# Binder variants against an archaeal ZPR1-type zinc finger protein

The target is a zinc finger ZPR1-type domain-containing protein from Archaea.

Target sequence: MSEKEAPGIVCPSCNEANLLVRSMLYSIPFFNELAMFSMECPSCNFSHSDVFSAEQRKPARFTLHVDNPALLRARVVRSGSGTFRFLEFGIDVEPGPTAESFITNVEGVLQRTMSVVETAIGFAEKPEEKAKGAEILEQMNRAIEGDFPFTLVIEDPAGVSGIITDDMSQVKYEELSIKEASQLKGAPFWIDTIREDYTAQK

Starting minibinder sequence: QSKKEAEKIIEELLEMLLEAIQMFVDWKNGKNGKKMTPQDVLEEFYEKAKDKLKPNQIDKKLKFMIYAFELAAQ

This is the structural model for those sequences.
Amino acid sequence: MSEKEAPGIVCPSCNEANLLVRSMLYSIPFFNELAMFSMECPSCNFSHSDVFSAEQRKPARFTLHVDNPALLRARVVRSGSGTFRFLEFGIDVEPGPTAESFITNVEGVLQRTMSVVETAIGFAEKPEEKAKGAEILEQMNRAIEGDFPFTLVIEDPAGVSGIITDDMSQVKYEELSIKEASQLKGAPFWIDTIREDYTAQK
Amino acid sequence: QSKKEAEKIIEELLEMLLEAIQMFVDWKNGKNGKKMTPQDVLEEFYEKAKDKLKPNQIDKKLKFMIYAFELAAQ
Repeated sequence: MSEKEAPGIVCPSCNEANLLVRSMLYSIPFFNELAMFSMECPSCNFSHSDVFSAEQRKPARFTLHVDNPALLRARVVRSGSGTFRFLEFGIDVEPGPTAESFITNVEGVLQRTMSVVETAIGFAEKPEEKAKGAEILEQMNRAIEGDFPFTLVIEDPAGVSGIITDDMSQVKYEELSIKEASQLKGAPFWIDTIREDYTAQK
Repeated sequence: QSKKEAEKIIEELLEMLLEAIQMFVDWKNGKNGKKMTPQDVLEEFYEKAKDKLKPNQIDKKLKFMIYAFELAAQ
């Protein structure tokens, strides 16, 4: 794992020349070289990170049915344009300005999502909504223990999100058309504007 | 391939990110014209870059610019 730092950059939030930009290199099967960039301004506490590929990659969807505890260790990469879904729980986590980018495993994604469910339960006003949330959280707790099969789907118009196992035959991989990719929340406006030939010209 | 090739690619990505941050700062401070939307800036970049840069370089720069502008919209 390699790390580089670029100090003295103008902060996009406060305009002080104190922004620290760090890069870390990860080598992950299937994705090969990925860079995680982090930005941090000590002057105003602006911070942001994202994951980028060293390669040009095609829009993609990965699907993994987690029906045994070993699959909780499957590697998950989510870039800032990635959407992930837990089908049995009815949970979709779309990209957005505050969405986390990460390199982790299925268990880690599940744990992060459970924290969001706990917070939503705390803000729910109706008893029915609180009870439904508690039921989902219990199912997710069982899933962490390997006692509840579930399906994780991750989609990324930039192709930098996915699910990696030791045996990729366990993962359904689909390349998405430009039209399909443009319908995803994380799709940049220019995908629709730029001809397919241009974006596929690699 | 080699560590050297990967490191050079990552350095290029870092340079692209830093350029995108500077373009965002210029836009936020009114340097690129007060009538331009973020969309206009991205389109102007594309039109100027399409004859000078390879498609994958353009795509990566646009991605960085879009993220920088989206952070500002918060």

Every structure and effect reported here comes from computational prediction, not from measurement.

## The start of helix 3 and the length of helix 1

Asn56→Val, at the start of binder helix 3, roughly ties with the starting design in predicted binding. Neither sequence can be placed on the target with confidence, so there are no reliable contacts to compare. The starting design remains the best design so far.

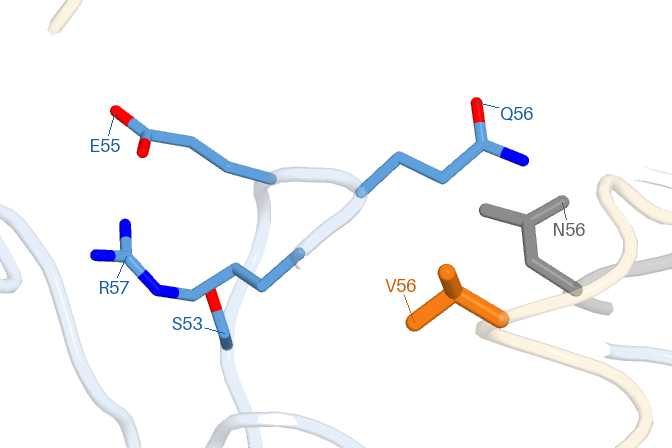
Asn56→Val near target Ser53, Glu55, Gln56 and Arg57, with the old binder laid onto the new pose, the old side chain in gray, the new one in orange and the target residues in blue. Only one of the repeated predictions is pictured each time, with dashes for its possible hydrogen bonds; the text counts only contacts that most of the models share.

When Lys28→Leu is introduced into helix 1 of the starting design, predicted binding declines. The edit trades a flexible, charged side chain for a nonpolar one, but the binder's placement is uncertain in both cases, and no contact can account for the decline. Lys28 stays.

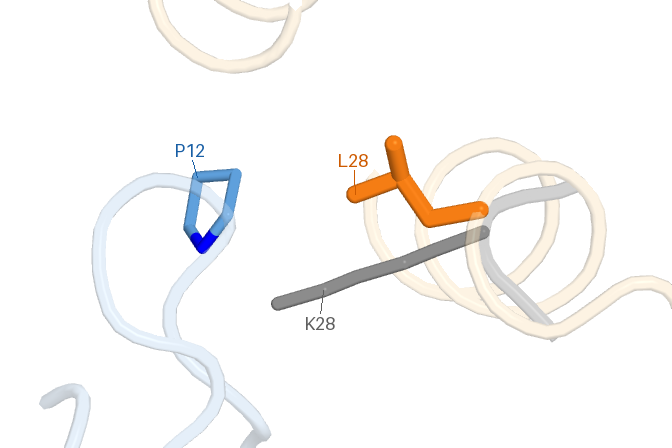
Lys28→Leu near target Pro12, with the old binder laid onto the new pose.

Leu14→Tyr, in the middle of helix 1, sends predicted affinity sharply up. With leucine the binder has no dependable placement; with tyrosine it settles into a defined one. The new side chain lies against target Lys4, Glu5, Val21, Arg22, Ser23 and Phe37, and forms hydrogen bonds to the backbone of Ala6 and Val21. Tyrosine probably suits these target strands because it combines a broad ring for packing with a hydroxyl for backbone groups that leucine cannot satisfy. This variant becomes the best design so far.

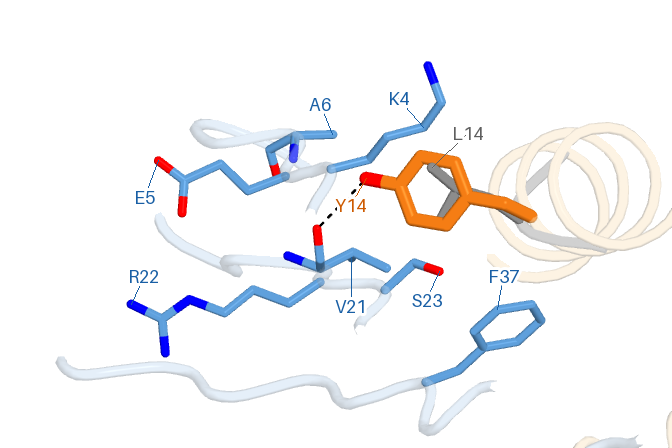
Leu14→Tyr among target Lys4, Glu5, Ala6, Val21, Arg22, Ser23 and Phe37.

For Val25→Leu, farther along helix 1 of the Tyr14 design, the predicted consequence for complex formation is a large loss. Val25 rests against Val10 and Pro12 in a target loop, whereas the leucine variant no longer docks in any reliable way. Both side chains are hydrophobic, which suggests that the difficulty is one of size or shape. Val25 is retained.

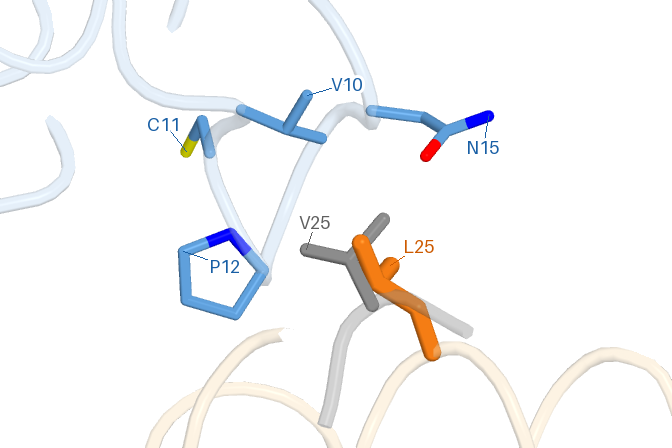
Val25→Leu beside target Val10, Cys11, Pro12 and Asn15.

The computed affinity of the Ile9→Asn variant, set against the best design so far, comes out behind. Ile9, early in helix 1, leans on target Ala54, while asparagine only grazes it. A polar amide is a poor partner for alanine's methyl group, and the weakening of this small hydrophobic contact may explain the decline. The edit is dropped.

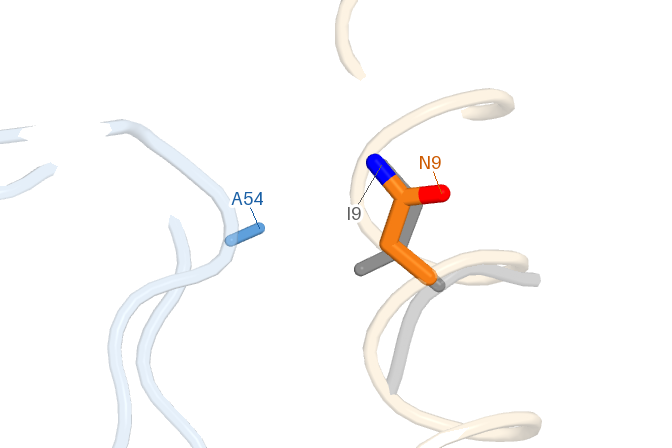
Ile9→Asn next to target Ala54.

## Side chains across the three helices

After Lys50→Tyr in helix 2, the binder is expected to show about the same affinity as the best design so far. Lys50 has no consistent partner on the target, and the tyrosine reaches Tyr198 in a target helix. Aromatic rings can pack favorably together, but this added contact brings no evident advantage, and Lys50 is kept.

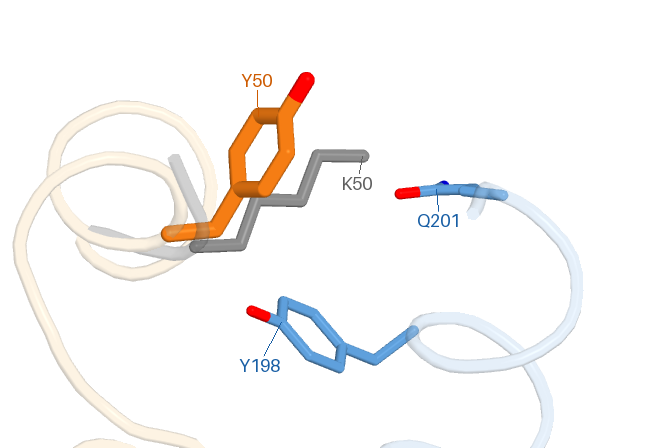
Lys50→Tyr with target Tyr198 and Gln201.

Comparing Ala68→Leu in helix 3 with the best design so far gives a large advantage in predicted binding to the variant. Alanine only brushes target Met39, Phe46 and His48, whereas leucine makes full contact with Pro12 and Phe46. The binder also shifts on the target, bringing its Leu13 against target Phe52, its Leu17 against Met39 and its Pro55 against Gln56. In exchange, binder Glu11 leaves target Lys4, and Tyr14 loses its hydrogen bonds to the target backbone.

The larger side chain plausibly fills a hydrophobic space that alanine leaves open, although its direct contribution cannot be separated from that of the shift. Leu68 is carried forward with Tyr14.

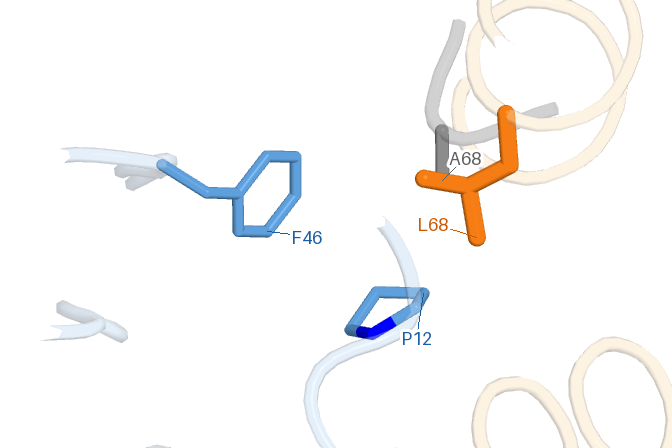
Ala68→Leu beside target Pro12 and Phe46, with the old binder laid onto the new pose.

When Leu13→Gln is introduced into helix 1 of this design, modelled binding holds steady. Glutamine preserves leucine's contacts with target Phe37 and Phe52 and adds a hydrogen bond to the Ser53 backbone. Elsewhere, binder Lys3 meets target Glu33, binder Ile10 meets Leu34, and Tyr14 recovers its bond to target Val21, while binder Gln57 and Lys61 both part from Phe52. These gains and losses may offset one another. Leu13 stays.

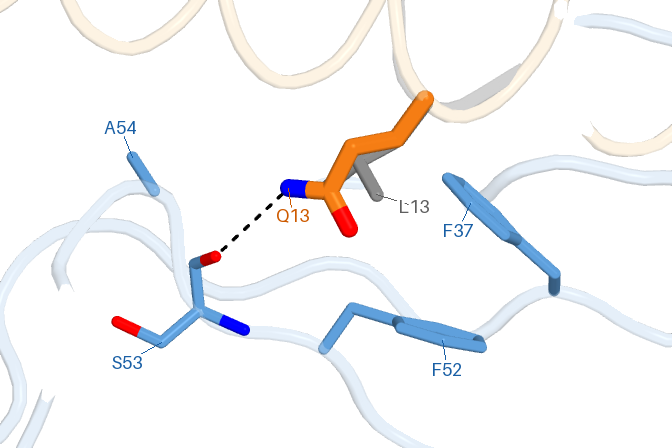
Leu13→Gln with target Phe37, Phe52, Ser53 and Ala54.

Val25→Tyr in helix 1 sends predicted affinity sharply down. Tyrosine still touches target Val10 but gives up valine's contact with Pro12. Nearby, binder Lys28 loses its hydrogen bond to the backbone of target Ser13, and binder Asn29 loses its bond to Asn15. In helix 3, Pro55 separates from target Gln56, although Tyr67 gains a contact with target Phe46.

Since both leucine and tyrosine are costly at position 25, the likely reading is that this target loop accommodates a compact side chain and has little room for more. The best design so far keeps Val25.

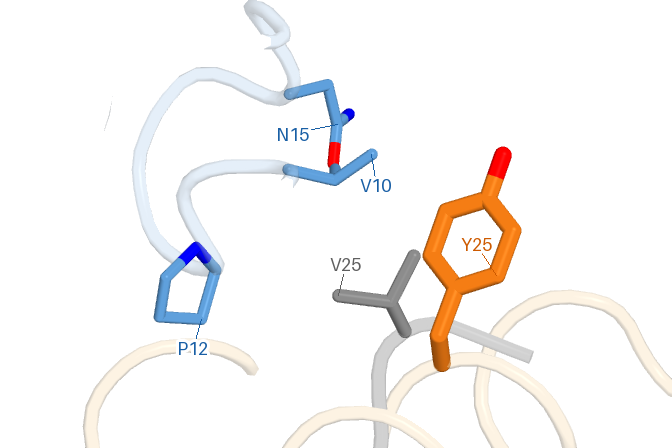
Val25→Tyr beside target Val10, Pro12 and Asn15.

The computed effect of Lys61→Leu, in helix 3, on complex formation is a gain. Both side chains lie against target Phe52, but leucine offers the ring a branched hydrocarbon surface without a charge, which may make it the better neighbor. In addition, binder Tyr14 regains its hydrogen bonds to the backbone of target Ala6 and Val21, and binder Lys63 comes against target Pro188, so part of the benefit may be indirect. Leu61 joins Tyr14 and Leu68 in the best design so far.

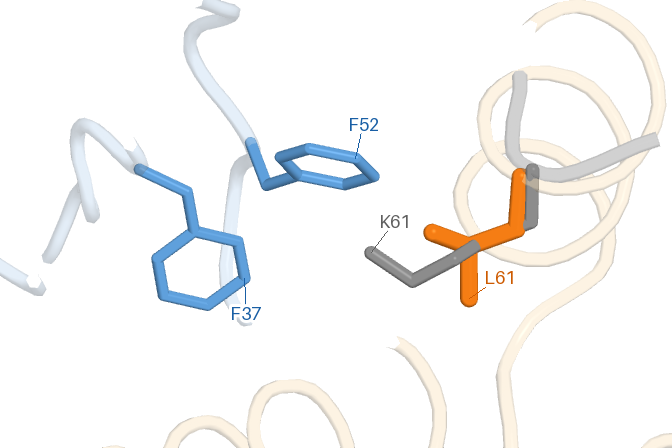
Lys61→Leu with target Phe37 and Phe52.

## Helix 2 and the adjoining loop

Between the Gln39→Glu variant and the best design so far, predicted binding is a tie. Neither the amide nor the acid at this helix 2 position holds a lasting contact with the target, so the new charge appears to have little to act on. Binder Leu62 picks up target Phe189, while binder Lys63 loses Pro188. The edit is not carried forward.

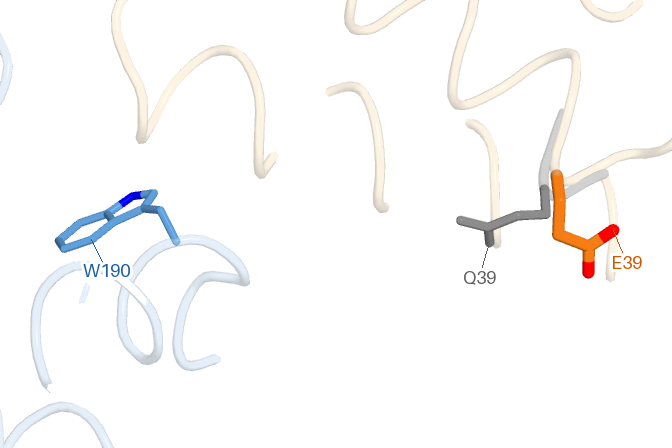
Gln39→Glu shown with target Trp190.

When Tyr46→Ile is made in helix 2, computed binding is essentially unchanged. Tyr46 sits against Ile191 and Ile194 on a target helix, and the shorter isoleucine keeps no regular contact with the target. The contact between binder Lys63 and target Pro188 also disappears. These interactions seem to contribute little, but with no gain from the edit, Tyr46 remains.

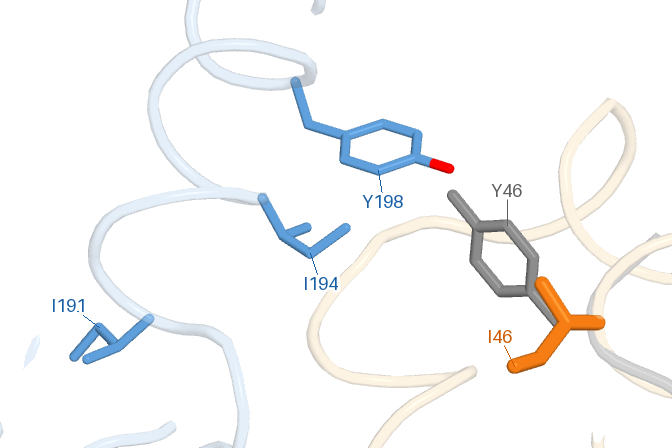
Tyr46→Ile with target Ile191, Ile194 and Tyr198.

Tyr46→Phe leaves predicted affinity flat. Phenylalanine keeps the ring and lacks only the hydroxyl, yet it too fails to maintain the contacts with target Ile191 and Ile194. Two different replacements thus give up this packing at no evident cost, which supports the view that it is dispensable. The best design so far is unchanged.

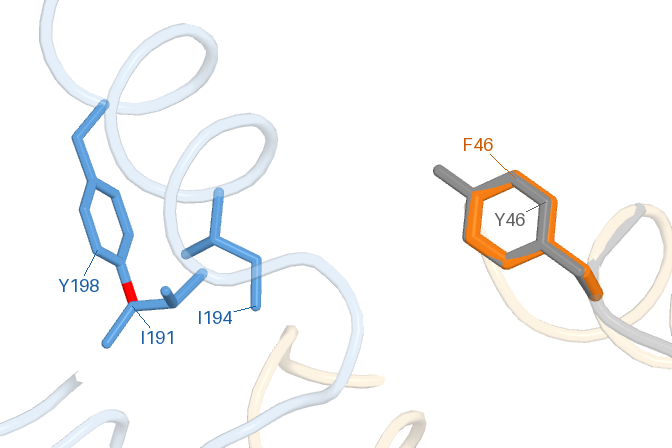
Tyr46→Phe with target Ile191, Ile194 and Tyr198.

The modelled affinity of the Lys54→Phe variant comes out even with that of the best design so far. In the binder loop between helices 2 and 3, lysine touches target Gln56, and phenylalanine spreads across Ala54, Glu55 and Gln56. This stretch of target loop is largely polar and may offer little reward for covering it with an aromatic ring. Lys54 is kept.

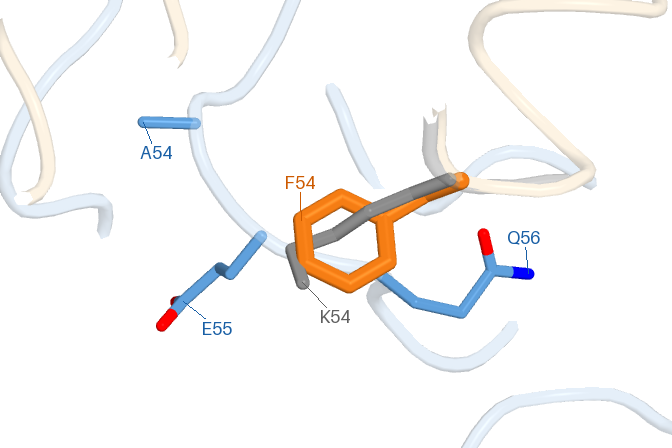
Lys54→Phe alongside target Ala54, Glu55 and Gln56.

## Around target Met1, Asp50 and Trp190

After Glu7→Lys, early in helix 1, the binder is predicted to be on a par with the best design so far. Glutamate has no stable target contact, while lysine reaches target Met1. Chain ends are often mobile, so a contact there may be worth little, and the reversed charge forms no salt bridge with the target. Glu7 stays.

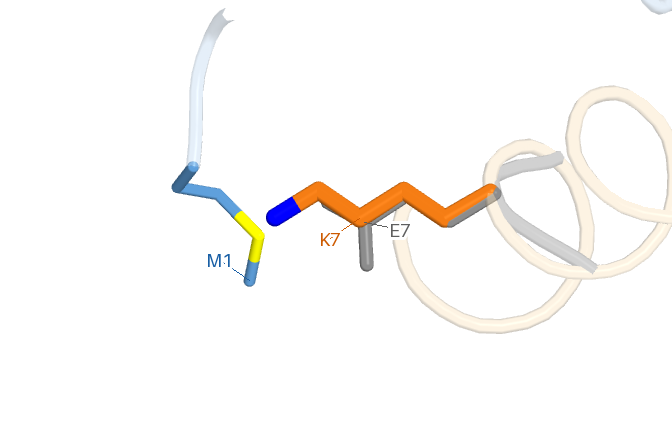
Glu7→Lys near target Met1.

Setting Lys60→His, in helix 3, against the best design so far gives neither an advantage in predicted binding. Lysine lies along target Asp50 and Phe52, with a salt bridge to Asp50 and hydrogen bonds to Ser79 and Ser81. Histidine gives up the salt bridge and the Ser79 bond, but hydrogen-bonds to Asp50 and Ser81 and extends the packing to Gly80 and Ser81. Binder Pro55 also gains target Trp190 as binder Lys63 loses Pro188. One polar network apparently substitutes for the other, and Lys60 is retained.

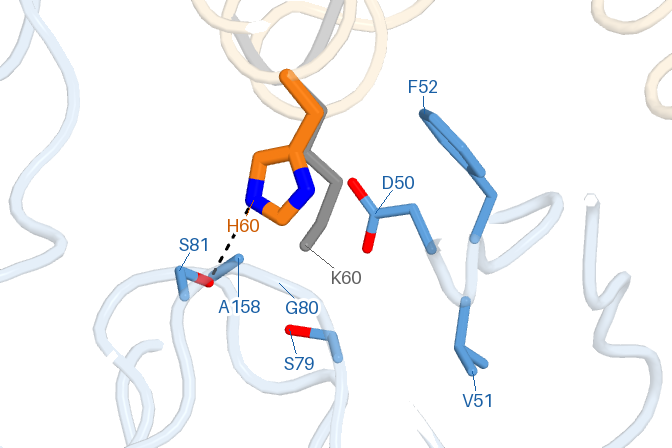
Lys60→His among target Asp50, Phe52, Ser79, Gly80 and Ser81.

When Gln39→Tyr is introduced into helix 2, predicted binding stays level. Tyrosine reaches target Ile194, where glutamine has no regular partner, and binder Lys63 again loses target Pro188. As at binder positions 46 and 50, changing the contact with this target helix seems to matter little. The edit is set aside.

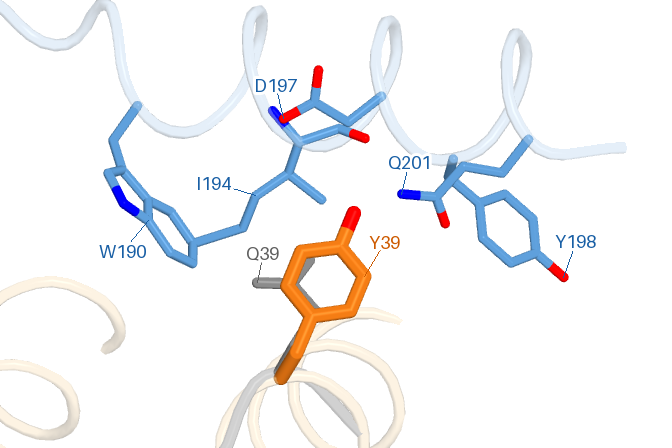
Gln39→Tyr with target Trp190, Ile194, Asp197, Tyr198 and Gln201.

After Leu62→Ala in helix 3, the binder is expected to roughly match the affinity of the best design so far. Alanine still touches target Trp190, as leucine does, although binder Lys63 loses its contact with Pro188. Leucine's extra bulk appears unnecessary here, but removing it brings no benefit, and Leu62 stays.

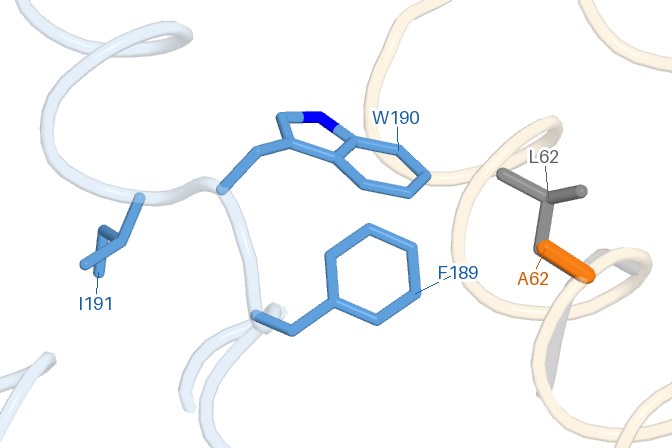
Leu62→Ala beside target Phe189, Trp190 and Ile191.

## The interface as a whole

The best design overall carries Leu14→Tyr, Lys61→Leu and Ala68→Leu. It ranks far above the starting design in predicted binding, and its interface is modelled with confidence.

Final sequence: QSKKEAEKIIEELYEMLLEAIQMFVDWKNGKNGKKMTPQDVLEEFYEKAKDKLKPNQIDKLLKFMIYLFELAAQ

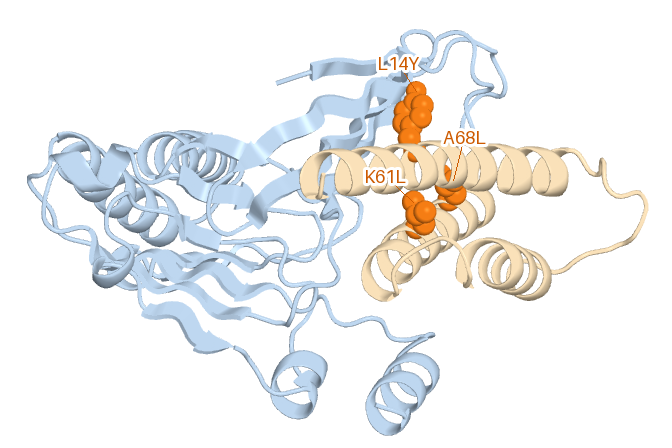
The final complex, with the target in pale blue, the binder in pale orange and the side chains from Leu14→Tyr, Lys61→Leu and Ala68→Leu as orange spheres.

The predictions favor an interface carried by binder helices 1 and 3. Position 14 is well served by tyrosine, which packs among target Val21, Ser23 and Phe37 while bonding to the backbone. Position 68 favors a hydrophobic side chain large enough to reach target Pro12 and Phe46, and position 61 favors leucine over lysine against target Phe52. Position 25 does best with compact valine beside target Val10 and Pro12, and position 9 prefers nonpolar isoleucine to asparagine against target Ala54.

Other interface positions allow some choice. Lysine and histidine at position 60 both engage target Asp50 and Ser81, leucine and glutamine at position 13 both cover target Phe37 and Phe52, and alanine suffices at position 62.

The predictions argue against enlarging Val25, making Ile9 small and polar, or placing leucine at Lys28, which in the final model hydrogen-bonds to the backbone of target Pro12 and Ser13. They show no clear return from the added contacts at position 7, in helix 2 or in the loop that follows it. What they favor is side chains matched in size and chemistry to the largely hydrophobic surface facing helices 1 and 3.